# A nanobody against a *Sphingobium* hydrolase

A valine on a strand of the proline iminopeptidase-family hydrolase from *Sphingobium yanoikuyae* offers a partner both a backbone for hydrogen bonding and a nonpolar side chain. Nearby helices and loops complete the site. The structures and binding effects described here are computed, not measured.

Target: MPAHAERPVIFYDQLGCGRADAPDEDDIYTIQRSIEEIDAVRATLGLDRVIMLGHSWGALLAVEYVCQERGRGVDRLILSGAMASVPQVMAGFDRLFATMPNGWGDQIHRLEKAGKTGTPEYAALVQAFYDKHVLRVPPTPEALATLASLSMSPAYRVLNGPNEFTITGRIRDWDRRKDLRAITQKTLITTGEFDEITLDCHETLRDGIAGATHLAVMTGCSHLTMNEQPEQYNHLLRDFMNI

Starting nanobody: QVQLVESGGGLVQAGDSLRLSCAASGRTIILDYMAWFRQAPGKEREFVAAIRLSDGTTYYADSVRGRFTISKDNAKNTVNLRMNSLKSEDTAIYYCAASGGISTSRVYRPEHYLYWGQGTQVTVSS

Predicted starting complex, target first:
């Protein structure tokens, strides 16, 4: 067989994120519009055959996209920091909260009950969780800008909620655990050892997807594995694409 | 990056024993399964044995059950395949494979293993 040409890598900003338009109308930020955006991007750029990588919310979209039978021409999936069910993710948060030191759970609950989520004390508790389960290395200036942009994003606020572990938005009831057999693509499922999206969420994907699956837990990483160990993350992706 | 290196292959007589070893290095992911597959000339790669590193559970192809034993050595970060009562049909290139977690029903299938060694030849003469 002839050698394949090097594949281009395509990134896009979704509606309400990054450099994309960010309309004020909350009603347009839906899972379904995001799914239709994927089709629009593929059609506009002529992307008939792709390897689709989704991280976190992007993994939710990739799962939903294929579960809606839109996966024609999607040759492989890469599901990074991923889930099949937001309720399952939230149950995992409860377990991680119980492991946080220094009475973290009691402190954050007290501040939330008192309506003090806008205080420096609350922000410090959020950061302590993030330091352990979201990003375990000092962020680059690029990562800081991305995280700041995300927290200001109307899409993030409407779809997810105020922070990574408070999911009050439109995705809160999303659950495709019973539909994973519709996914026939060869799939890499990758996560960090300390990911806020706990390992059981990834095991559900591994066990439910009909296609060949590979579960890879990156040592020492958490949620933002591509920022924590970028070379090792890229090597893992290449290893997967070569099989 | 994960690398797998097999050793211990060679030429033996039918009825002899042989021990293969597989050393894993560069473990950027948490490995949970290591396995041996083999491929004879003109045939497809077939499952031989696997071990789950986390709990020591072992799996065997019917053709080798009772003759081959897979084991792990956590101190040396290696997996061994002890092959007793070798037959001419055991002649093949033996490949070490590794992956993270795999569903129990999929342990026997090569498409579920992400990492592979270069293989070591085992030849059993009659």
């Amino acid at each position: 067989m002839p050698a394949h040409a090097e594949r281009p890598v395509i990134f896009y900003d979704q509606l309400g994120c990054g450099r994309a338009d960010a309309p004020d109308e909350d009603d347009i930020y839906t899972i379904q519009r995001s799914i239709e955006e994927i089709d629009a991007v593929r059609a506009t750029l002529g992307l008939d055959r792709v390897i689709m990588l989704g991280h976190s919310w992007g993994a939710l979209l990739a799962v939903e996209y294929v579960c809606q039978e839109r996966g024609r021409g999607v040759d492989r999936l890469i599901l990074s920091g991923a889930m099949a069910s937001v309720p399952q993710v939230m149950a995992g948060f409860d377990r991680l909260f119980a492991t946080m030191p220094n009475g973290w759970g009691d402190q954050i609950h007290r501040l939330e009950k008192a309506g003090k989520t806008g205080t420096p004390e609350y922000a410090a508790l959020v950061q302590a969780f993030y330091d352990k389960h979201v990003l375990r290395v000092p962020p680059t200036p690029e990562a800081l800008a991305t995280l700041a942009s995300l927290s200001m994003s109307p899409a993030y606020r409407v779809l997810n909620g105020p922070n990574e572990f408070t999911i009050t938005g439109r995705i809160r009831d999303w659950d495709r655990r019973k539909d994973l057999r519709a996914i026939t693509q060869k799939t890499l499922i990758t996560t960090g050892e300390f990911d806020e999206i706990t390992l059981d969420c990834h095991e559900t994907l591994r066990d439910g997807i009909a296609g060949a699956t590979h579960l890879a837990v990156m040592t020492g990483c958490s949620h933002l594995t591509m920022n924590e160990q970028p070379e090792q993350y890229n090597h893992l992706l290449r290893d997967f694409m070569n099989i | 990056q994960v690398q797998l290196v097999e050793s211990g292959g060679g030429l033996v007589q039918a009825g002899d024993s042989l021990r293969l070893s597989c050393a894993a290095s560069g473990r950027t992911i948490i490995l949970d399964y290591m396995a041996w597959f083999r491929q004879a000339p003109g045939k497809e790669r077939e499952f031989v044995a696997a071990i789950r590193l986390s709990d020591g559970t072992t799996y065997y192809a019917d053709s080798v059950r009772g003759r081959f034993t897979i084991s792990k050595d956590n101190a040396k970060n290696t997996v061994n395949l002890r092959m007793n009562s070798l037959k001419s049909e055991d002649t093949a290139i033996y490949y070490c494979a590794a992956s993270g977690g795999i569903s129990t029903s999929r342990v026997y299938r090569p498409e579920h293993y992400l990492y592979w060694g270069q293989g070591t030849q085992v030849t059993v003469s009659s």

Numbering is sequential along each chain, not by antibody convention; residues numbered 193 and above belong to the target. The binder's CDR1 loop meets that valine, V217, while CDR3 reaches from R206 to I243. Each candidate mutates the incumbent, the best design so far.

## 1. Positions 105 and 112

The first candidate changes S to K at position 105 and H to Y at position 112, both in CDR3. S105 has no lasting target contact; H112 rests against A212 and hydrogen-bonds to the T213 backbone.

Per the model, the pair probably boosts affinity, and both mutations are kept. Y112 retains A212 without the hydrogen bond, and K105 finds no steady partner. Binder I29 gains L236, while binder R106 loses bonds to I209 and T213. Better nonpolar packing may outweigh those losses.

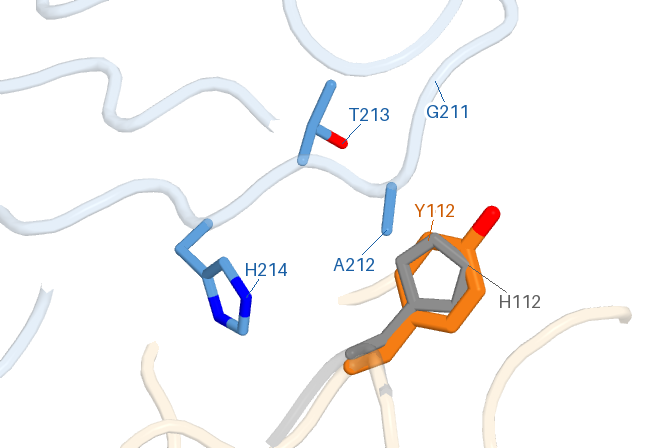
H to Y at position 112 beside A212 and T213, with the old side chain gray, the new orange and target residues blue. The close-ups each come from a single predicted structure, whose polar contacts are dashed; the text counts only contacts that most of the models share.

## 2. Positions 103 and 115

In CDR3, S to P at position 103 accompanies Y to W at position 115. S103 grazes R206 and D207; Y115 contacts and hydrogen-bonds to D239.

Relative to the incumbent, the pair greatly weakens the predicted association and is dropped. The model cannot place this binder reliably, so no contacts explain the loss.

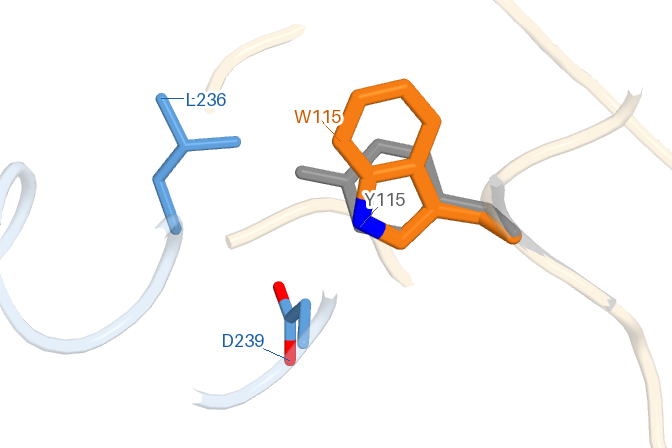
Y to W at position 115 near L236 and D239, overlaid on the earlier pose.

## 3. Positions 29 and 103

This candidate combines I to L at position 29, in CDR1, with S to Y at position 103. I29 lies against A216, V217 and L236; S103 only brushes the target.

The likely result is a large loss of affinity, so the incumbent stays. No dependable pose emerges. Leucine's different branching may fit the nonpolar patch poorly, or tyrosine may crowd the target helix.

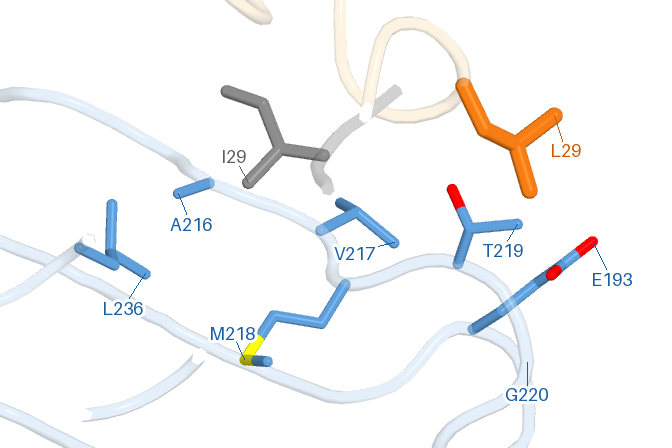
I to L at position 29 near A216, V217 and L236, overlaid on the earlier pose.

## 4. Positions 103 and 109

S to P at position 103 returns, with R to K at position 109 in CDR3. S103 skims R206 and D207, and R109 has no steady partner.

Predicted binding surpasses the incumbent's, and both mutations carry forward. P103 settles against R206, K109 remains unengaged, and binder R106 loses a bond to the R206 backbone. Proline may stiffen the loop usefully, but its showing in candidate 2 suggests that context matters.

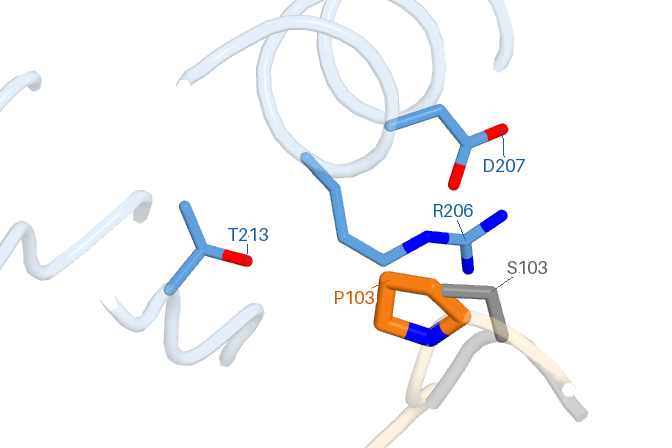
S to P at position 103 beside R206 and D207.

## 5. Positions 30 and 103

Here I to W at position 30, in CDR1, joins P to E at position 103. I30 contacts E193 and V217 and shares a backbone hydrogen bond with V217; P103 leans on R206.

The model expects sharply lower affinity, and neither mutation is kept. Placement is uncertain. Tryptophan may be too bulky for the backbones to pair, and glutamate, though complementary to R206, risks repulsion from D207.

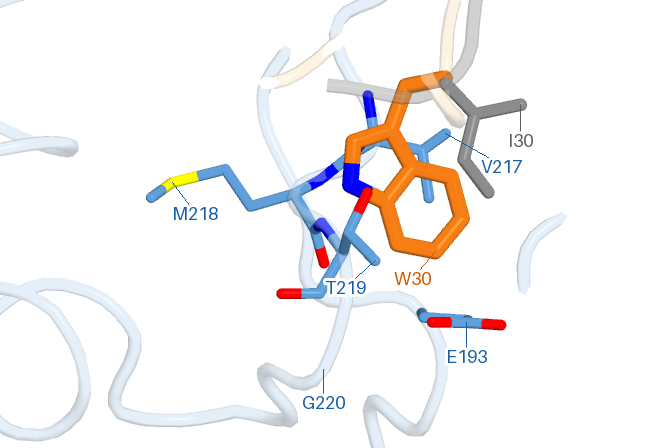
I to W at position 30 near E193 and V217, overlaid on the earlier pose.

## 6. Positions 101 and 111

The CDR3 mutations are G to K at position 101 and E to V at position 111. G101 grazes R206 and L215; E111 contacts A212 and makes a backbone hydrogen bond to H214.

Against the incumbent, the computed association is much weaker, and the pair is discarded. With no trustworthy pose, one can only suspect that lysine adds unwelcome bulk and charge near R206, or that valine disturbs the H214 bond.

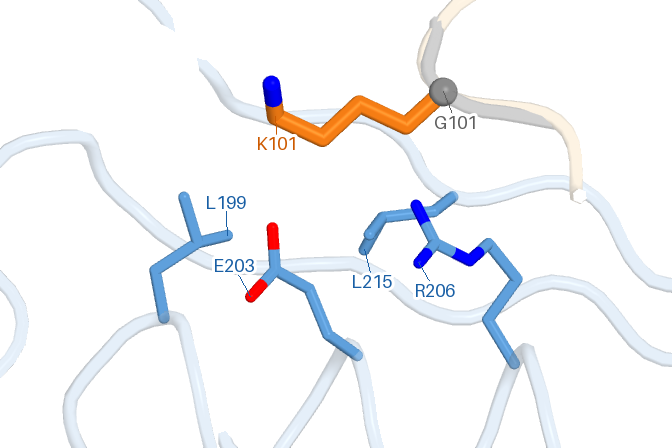
G to K at position 101 near E203, R206 and L215.

## 7. Positions 29 and 101

I to T at position 29 comes with G to R at position 101. I29 now touches A216, V217, M218 and L236, while G101 lies lightly against R206 and L215.

A steep fall in affinity is the probable outcome, leaving the incumbent in place. The binding mode is unresolved. Threonine would bring a hydroxyl into a nonpolar patch, and arginine may not fit where glycine sits.

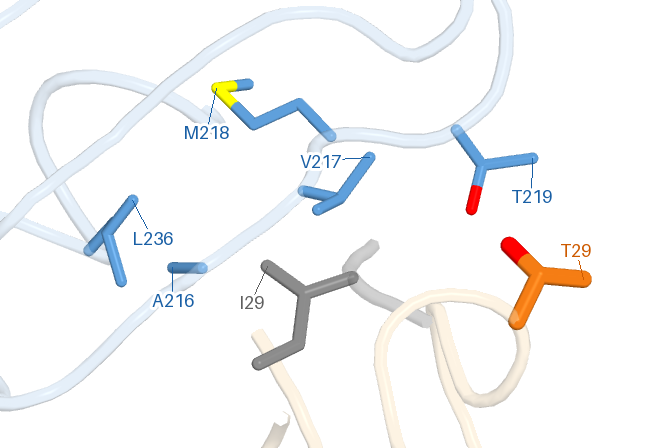
I to T at position 29 near A216, M218 and L236, overlaid on the earlier pose.

## 8. Positions 100 and 112

Two aspartates enter CDR3: G to D at position 100 and Y to D at position 112. G100 brushes L215, and Y112 covers A212 and T213.

Modelled binding trails the incumbent's by far, and the candidate is set aside. No reliable complex is predicted. Either carboxylate could be costly to bury against these uncharged residues.

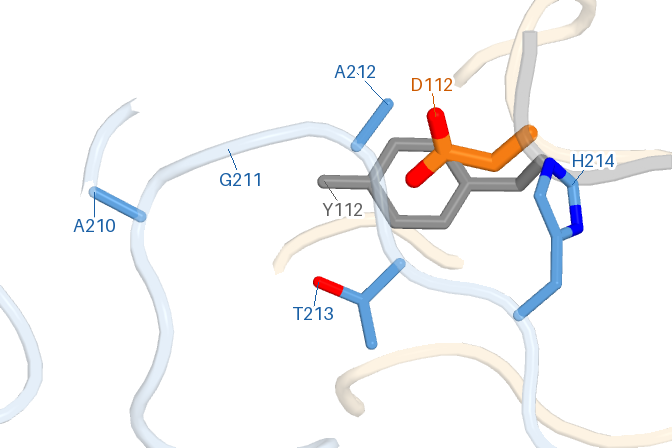
Y to D at position 112 beside A212 and T213.

## 9. Positions 101 and 112

This candidate makes G to S at position 101 and Y to S at position 112. G101 has faint contact with R206 and L215; Y112 rests on A212 and T213.

Per the model, affinity probably drops greatly, so the incumbent stands. S101 actually gains packing and hydrogen bonds with both R206 and L215. However, S112 merely grazes H214, and binder E111 loses A212. The new bonds apparently cannot replace the aromatic ring's coverage, though serine at 101 may carry its own cost.

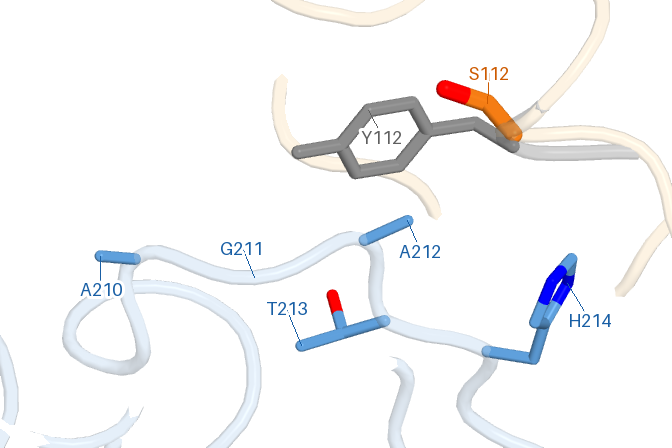
Y to S at position 112 near A212, T213 and H214.

## 10. Positions 103 and 106

In CDR3, P to V at position 103 is paired with R to M at position 106. P103 contacts R206; binder R106 no longer has a steady partner.

The predicted association is far weaker than the incumbent's, and both mutations are dropped. V103 still meets R206 and M106 stays unengaged, but E111 loses A212 and Y112 loses T213. These indirect losses suggest a change in loop shape.

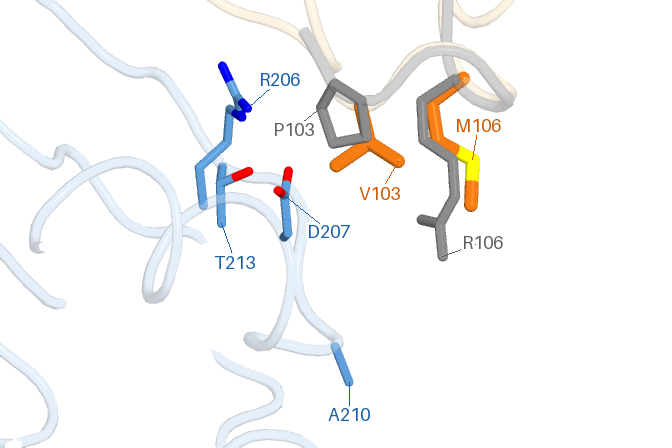
P to V at position 103 and R to M at position 106 near target R206, D207 and T213.

## 11. Positions 30 and 100

I to L at position 30 accompanies G to P at position 100. I30 contacts E193 and pairs with the V217 backbone; G100 skims L215.

The prediction points to a heavy loss of affinity, and the incumbent remains. The pose is undetermined. Proline forbids many backbone angles open to glycine, while leucine lacks isoleucine's strand-favoring branch; either could matter.

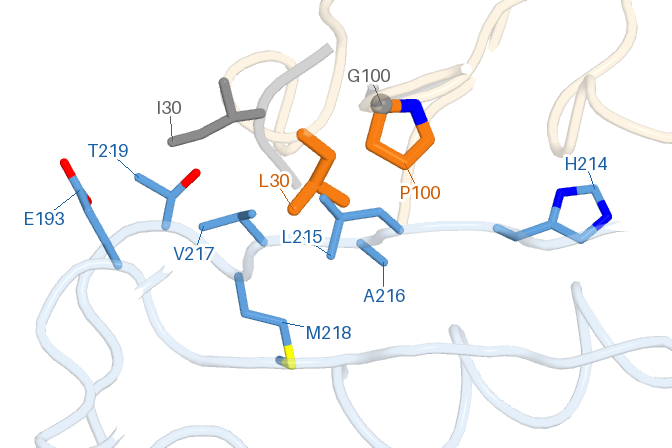
I to L at position 30 and G to P at position 100 near E193, L215 and V217, overlaid on the earlier pose.

## 12. Positions 29 and 101

I to T at position 29 recurs, with G to E at position 101. I29 occupies the patch around A216 and M218, and G101 grazes R206 and L215.

Computed binding falls far short of the incumbent's, so neither is retained. Again the binder has no secure placement. Reversing the charge at 101 does not rescue candidate 7, which may reflect crowding there or the shared threonine.

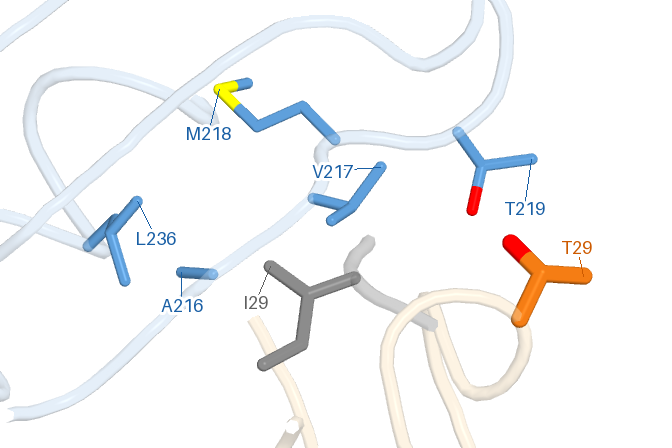
I to T at position 29 near A216, V217 and M218, overlaid on the earlier pose.

## 13. Positions 28 and 101

T to A at position 28, in CDR1, joins G to I at position 101. T28 shares a backbone hydrogen bond with T219 and contacts Q232; G101 brushes R206 and L215.

The model indicates much lower affinity, and the pair is discarded. No convincing pose results. Alanine offers Q232 less surface, and the failure of yet another side chain at 101 hints that glycine's size or flexibility matters.

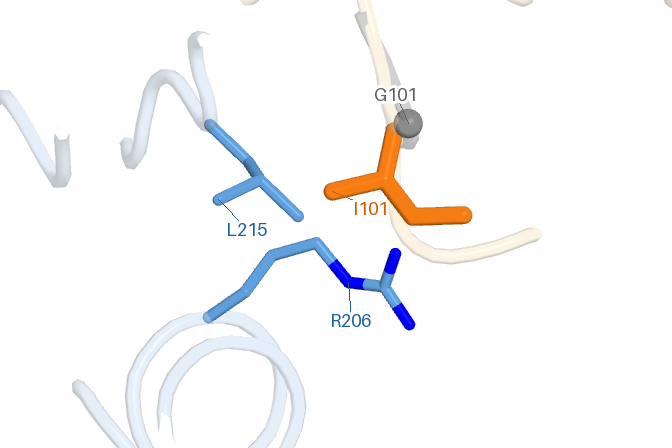
G to I at position 101 near R206 and L215, overlaid on the earlier pose.

## 14. Positions 28 and 115

This candidate combines T to M at position 28 with Y to W at position 115. T28 engages T219 and Q232, and Y115 contacts and hydrogen-bonds to D239.

Relative to the incumbent, the pair strengthens the predicted association, and both are kept. M28 preserves its predecessor's contacts, adds another bond to T219 and reaches Q229. W115 retains the D239 bond and gains L236, although I29 loses V217. Longer reach and a broader ring plausibly improve packing, but candidate 2 shows that tryptophan alone guarantees nothing.

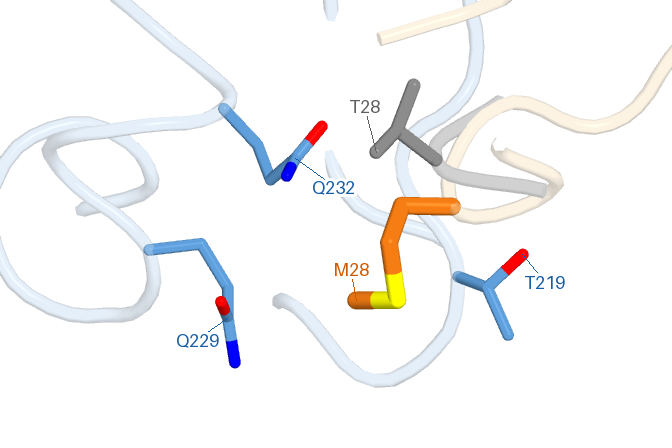
T to M at position 28 beside T219, Q229 and Q232.

## What this target wants

Candidate 14 is the best overall, with a confidently modelled interface and predicted binding far better than the starting design's. It carries M28, P103, K105, K109, Y112 and W115.

Final nanobody: QVQLVESGGGLVQAGDSLRLSCAASGRMIILDYMAWFRQAPGKEREFVAAIRLSDGTTYYADSVRGRFTISKDNAKNTVNLRMNSLKSEDTAIYYCAASGGIPTKRVYKPEYYLWWGQGTQVTVSS

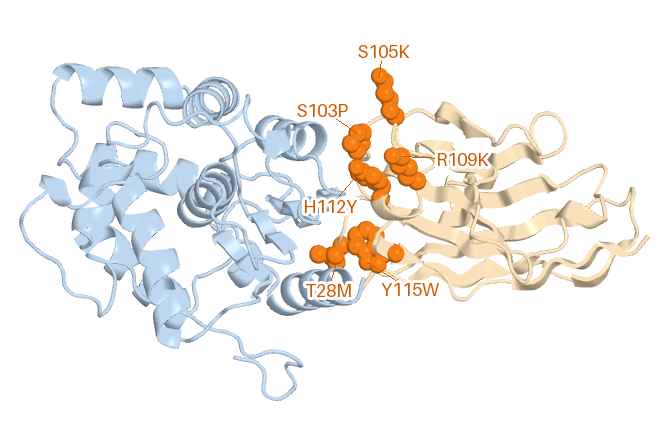
The final complex, with the target pale blue, the binder pale orange and mutated side chains as orange spheres.

In CDR1, the predictions favor backbone pairing with V217 and T219, supported by a long side chain at 28 and isoleucines at 29 and 30. In CDR3, they favor proline at 103 against R206, an aromatic ring at 112 over A212 and T213, and a broad ring at 115 that covers L236 while bonding to D239. E111 holds H214, L114 supplies nonpolar contact with F240 and I243, and framework Q1 meets Q232 and H235.

The predictions disfavor replacing either isoleucine or the glycines at 100 and 101, and putting small polar residues at 112. Because every mutation comes paired, these preferences remain inferences. Together they favor close packing and preserved loop shape over simply adding hydrogen bonds.